How does a small protein grip a surface where greasy side chains sit right beside charged ones? Burying hydrocarbon generally pays, but stripping water from a charge costs energy unless a partner is waiting. That is the problem at this site on an HTH marR-type domain-containing protein from Alphaproteobacteria.

Here is the target: MNMRELENIYPSILKTIRSDKKDLTERQKGVLLTVYLMEDLQTVKSLSKHLGVSKAAISRAIDTLESYGFIRRLPDKRDKRSIIVNKTVQGKVYIDNWNESLVNPTNN

And here is our starting minibinder, 71 residues long: MKSSAEIALEIAEKFEKGEVSRSELVEAIQRMFDENGGYLDDASIDYEEESDEELVRALRELAYRMIRRAQ

Every structure and every effect on binding is a computational call on a modelled interface, not a measurement. Each variant is built on the best design so far, which I call the baseline, and edits are always in the binder.

We begin with N36L+L40A+A43I. Loop residue L40 makes a backbone hydrogen bond to target K92, while the binder's N36, in helix 2, and A43, in the loop, have no steady partner. Should the binder carry these edits, its predicted affinity will fall sharply. No reliable bound structure emerges, so we cannot single out a cause.

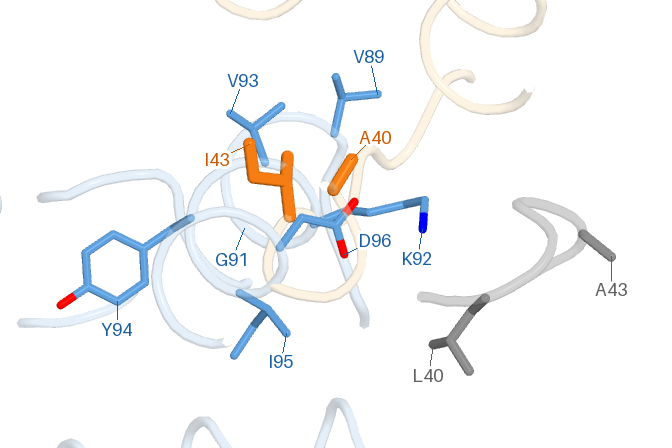
L40A and A43I are overlaid on the earlier pose near target K92 and I95, with old side chains gray, new ones orange and target residues blue. Here and below, any dashes link polar atoms that lie close in one sampled model; the description keeps to bonds found in a majority of the models.

Next comes Q30E+E54D. Q30, in helix 2, makes no lasting contact, and E54, in helix 3, has a backbone hydrogen bond to target Q90. This variant is predicted to bind more avidly than the baseline. The contacts at both positions stay the same and do not explain the gain. We carry both edits forward.

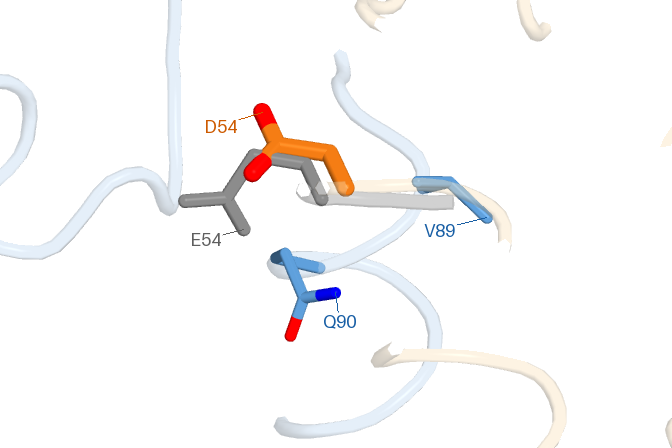
E54D appears beside target V89 and Q90.

Now take L40A+E50S+R57E. L40 currently rests against target Y36 and I95, besides bonding to K92. Loop residue E50 forms a salt bridge with target R72, lies against T88 and V89, and hydrogen-bonds to the V89 backbone. In helix 3, R57 leans on target Q90. The combination is expected to lower affinity. A40 loses contact, S50 and E57 only graze their partners, and binder Y39 leaves target N99. Any of these losses could contribute, and the baseline stands.

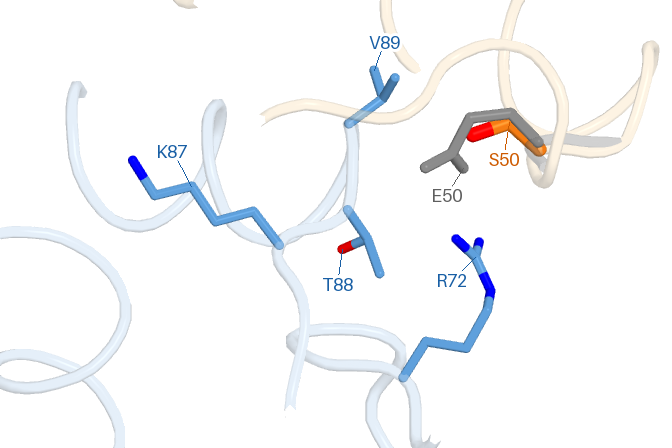
E50S is shown with target R72, T88 and V89.

What about I45Y? This loop isoleucine nestles against target T88, V89 and K92. Incorporating the tyrosine will, by prediction, greatly reduce affinity. The binder finds no dependable placement, perhaps because a long ring with a polar tip fits poorly where a branched hydrocarbon sat. We keep isoleucine.

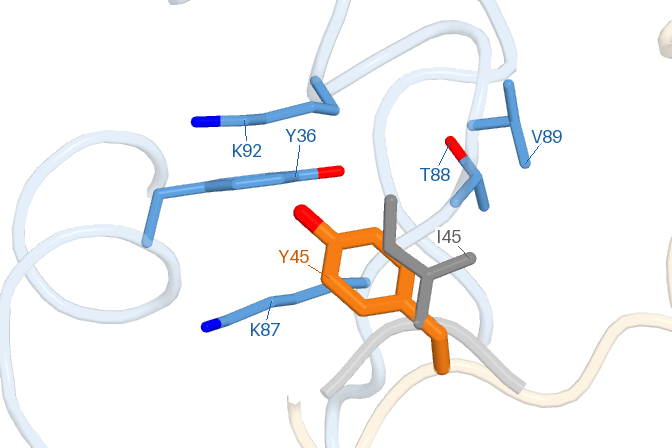
I45Y sits among target T88, V89 and K92.

F33L+R57E+E61D takes us to the helices. F33, in helix 2, covers target V89, K92 and V93; in helix 3, R57 meets target Q90 and E61 meets target V93. Should the binder carry all three edits, its computed affinity will drop steeply. There is no trustworthy complex to inspect. Thinner cover over the valines is plausible, but the edits are confounded, and we keep none.

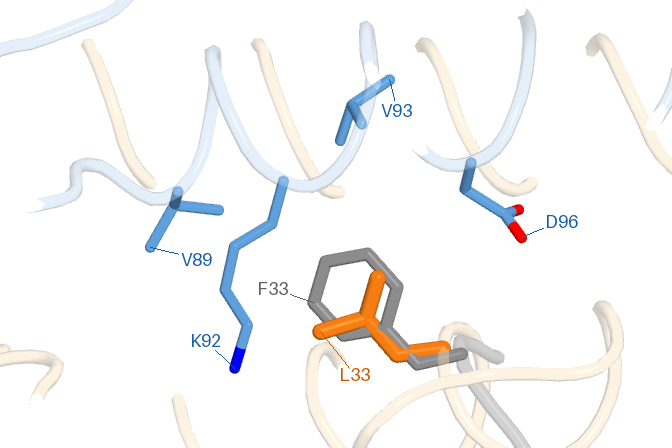
F33L faces target V89, K92, V93 and D96.

Back in the loop, D42H+E50Q changes D42, which has no steady partner, and E50, which engages target R72, T88 and V89. We expect this variant to bind less avidly than the baseline. H42 brushes target K92, and Q50 retains the packing and hydrogen bond but loses the salt bridge. Binder E49 gains a backbone hydrogen bond to target R72, while binder I45 leaves target T88. Removing negative charge near basic residues may be the cost, so we drop the pair.

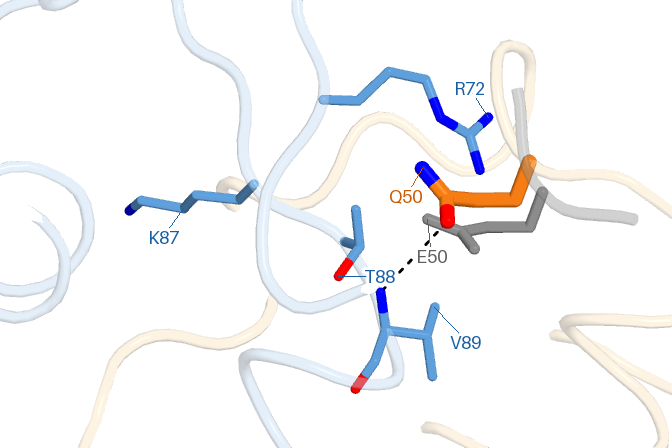
E50Q is drawn with target R72, K87, T88 and V89.

Consider F33L+L62K+R68L. F33 covers target V89, K92 and V93; in helix 3, L62 touches target V93 and R68 has no regular contact. These edits are expected to weaken binding. The binder shifts: L33 loses target V89, K62 pairs with target E100, and binder R65 approaches the like charge of target K15. Binder Y39 and L40 also lose their packing. The new salt bridge apparently cannot repay all that, and the baseline stays.

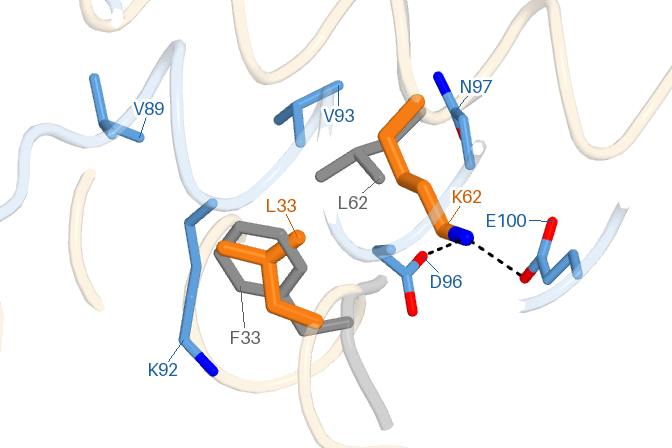
F33L and L62K appear with target V89, V93 and E100.

D46P alters a loop residue with no steady hold on the target. Incorporating it will leave modelled affinity about where it is. The proline settles against target N86, so the loop seems to tolerate a rigid ring here, but with no clear gain the edit is set aside.

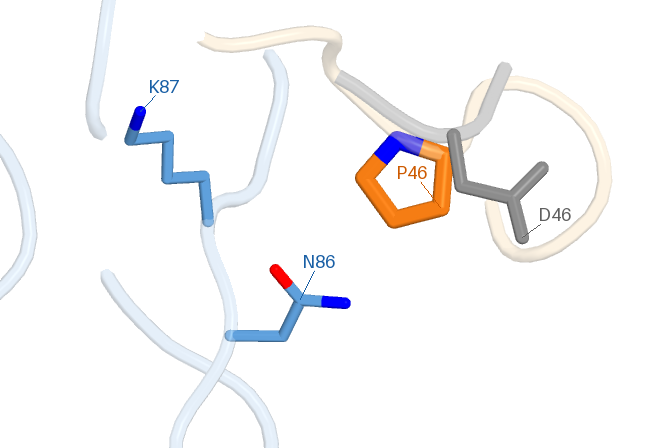
D46P lies near target N86 and K87.

E50D shortens the loop glutamate that engages target R72, T88 and V89. Should the binder carry it, predicted affinity will fall a long way. No convincing bound arrangement remains. Since the charge is unchanged, I infer that length matters: aspartate may reach the same partners only by straining the loop. Glutamate stays.

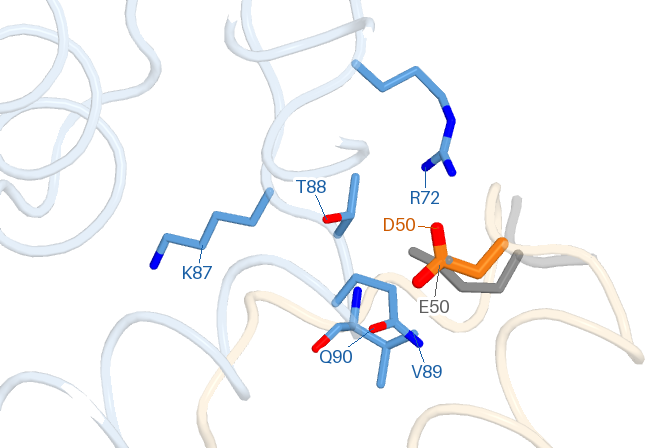
E50D is overlaid on the earlier pose beside target R72, T88 and V89.

Now we see L40A alone, trimming the leucine that touches target Y36 and I95 and bonds to K92. This variant is predicted to bind about as well as the baseline. A40 disengages, and binder Y39 and I45 lose target N99 and T88, respectively. However, binder D42 gains a salt bridge to target K87, and binder R69 meets target E100. These changes may offset each other, and we retain leucine.

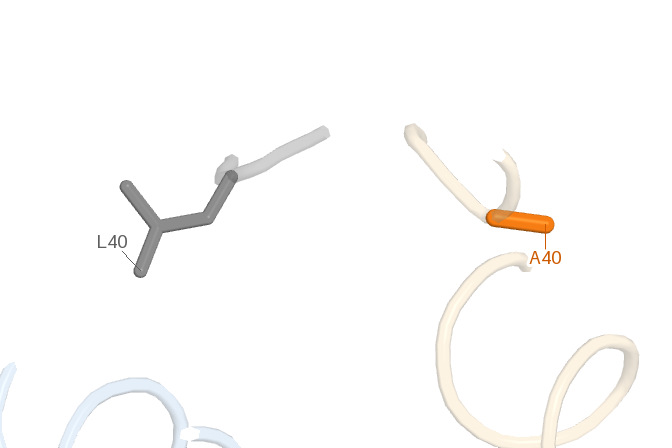
L40A is shown with the old binder laid onto the new pose and no target residue close enough to draw.

F33V puts a small, branched side chain in place of the ring over target V89, K92 and V93. This edit is expected to lower affinity severely. The binder cannot be placed with confidence. Valine probably covers too little of the patch, and it is also less comfortable in a helix. We keep the ring.

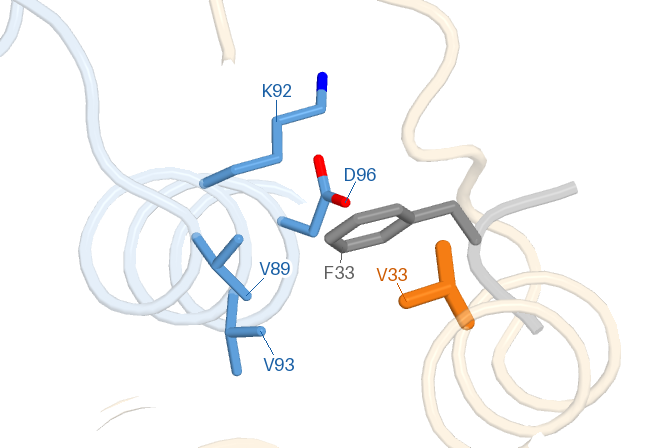
F33V is seen opposite target V89, K92 and V93.

Y39G removes a loop side chain that rests on target N99. Incorporating it will boost computed affinity. G39 has no steady contact and binder L40 leaves target Y36, while binder R65 gains a hydrogen bond to the backbone of target V93. Glycine's freedom may let the loop relax and the binder seat better. This becomes the baseline.

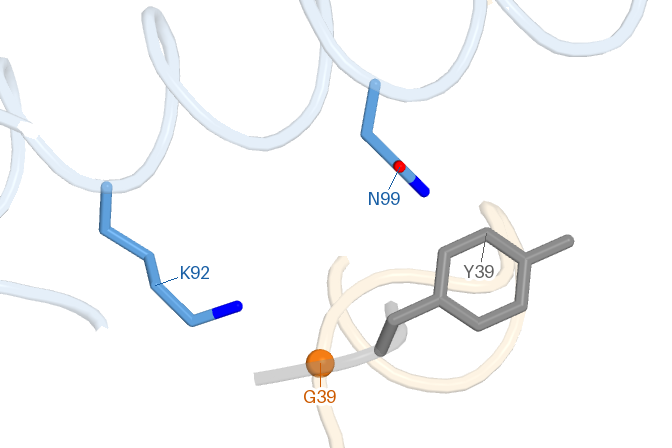
Y39G is drawn beside target K92 and N99.

E50D+D54E shortens the loop's partner for target R72, T88 and V89, and restores glutamate where binder D54 makes a backbone hydrogen bond to target Q90. Should the binder carry both, its modelled affinity will plunge. No reliable complex results. That echoes E50D alone, though the reversal may contribute too, and we keep neither.

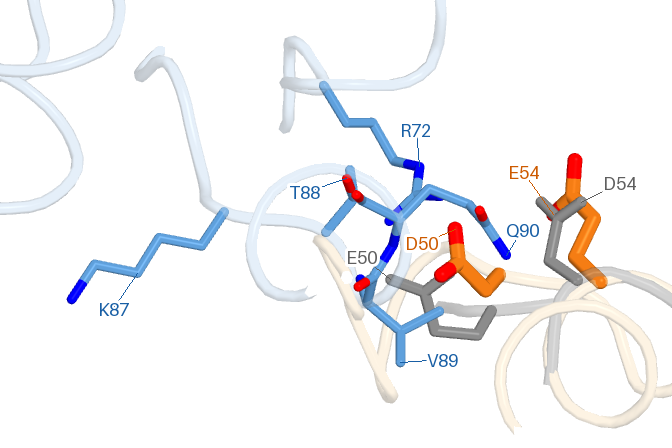
E50D and D54E are overlaid on the earlier pose near target R72, V89 and Q90.

Turn to A43I+D46P+R57A. In the loop, A43 has no steady partner, and D46 now forms a salt bridge with target K77. R57, in helix 3, only skims target Q90. This variant is predicted to bind more avidly than the baseline. I43 tucks against target Y36, K87 and K92 and makes a backbone hydrogen bond to K92. P46 gives up the bridge and, with binder I45, meets target K87. Target D96 gains packing from binder L40 and a salt bridge from binder R65. Hydrocarbon against a tyrosine ring and lysine stems plausibly helps, though no edit is isolated here. All three go forward.

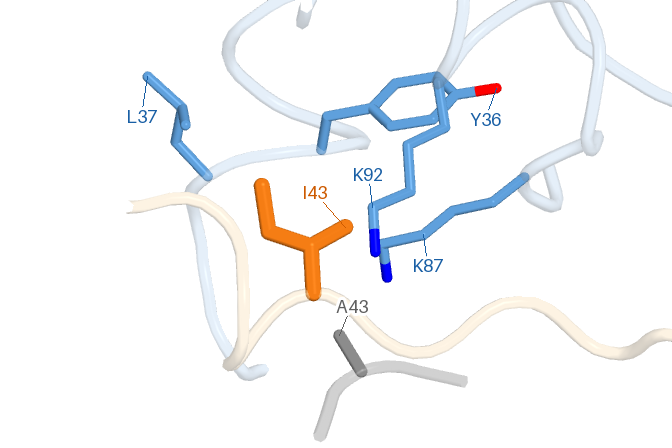
A43I is shown among target Y36, L37, K87 and K92.

I45V+E50D takes a carbon from each of two loop residues. I45 contacts target K87, T88, V89 and K92, and E50 holds target R72, T88 and V89. The pair is expected to lower affinity. D50 keeps the glutamate's contacts, and binder E49 adds a backbone bond and packing with target R72. But binder V45 and F33 lose target V89, and binder I43 loses target Y36. Looser packing may be responsible, and the baseline holds.

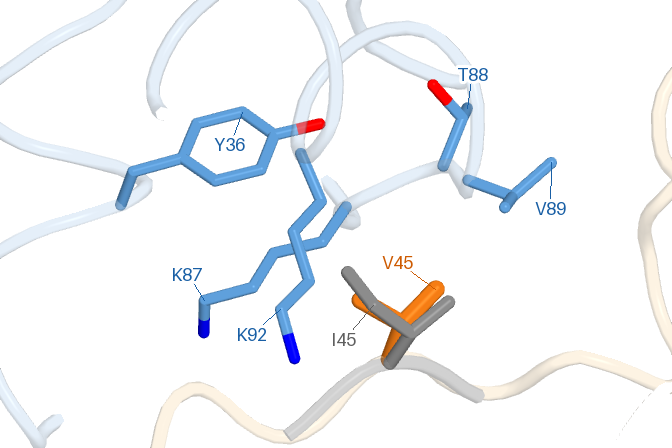
I45V appears with target K87, T88, V89 and K92.

E49D+E50D shortens neighbouring loop glutamates. Both form salt bridges with target R72; E49 also hydrogen-bonds to target N86, and E50 contacts target T88 and V89. Incorporating these edits will reduce predicted affinity substantially. D49 exchanges its interactions for packing and a backbone bond with target R72, D50 keeps its contacts, and binder D54 leans on target Q90. The lost bonds at position 49 may compound a strained loop. We discard both edits.

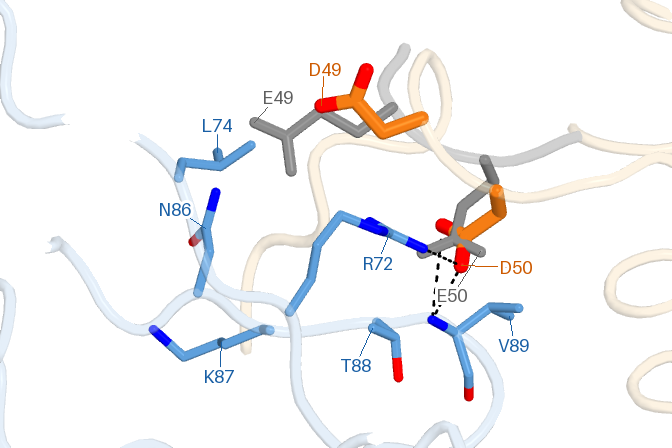
E49D and E50D are drawn with target R72, N86, T88 and V89.

The best design therefore carries Q30E+Y39G+A43I+D46P+E54D+R57A. Its interface is confidently modelled, and it is predicted to bind far better than the start.

Its sequence is: MKSSAEIALEIAEKFEKGEVSRSELVEAIERMFDENGGGLDDISIPYEEESDEDLVAALRELAYRMIRRAQ

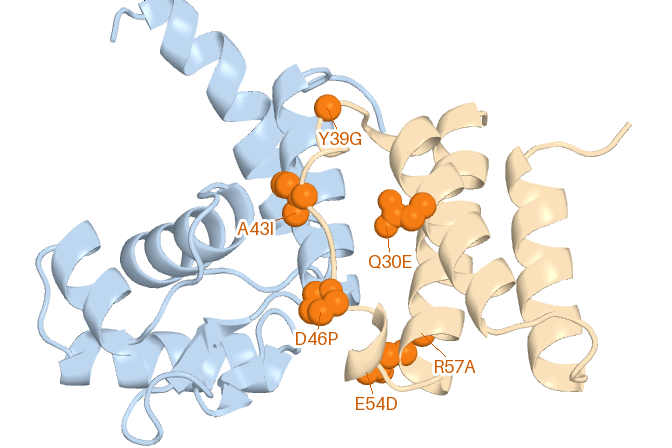
The final complex shows the target in pale blue and the binder in pale orange, with side chains changed from the start as orange spheres.

So what does this target want? The predictions favor hydrophobic cover over its V89, V93 and the stem of K92, with phenylalanine at binder position 33 and isoleucine at 45, supported by binder L55, A58 and L62. Isoleucine at binder position 43 extends that cover to target Y36, although its benefit is only seen alongside other edits.

Around that patch, they favor glutamate at binder position 50, and probably 49, facing target R72, with glycine at binder position 39. Binder R65 and R69 pair with target D96 and E100, though neither is tested by an edit. The predictions argue against shrinking binder F33, putting tyrosine at 45 or shortening E50, even when its charge is preserved.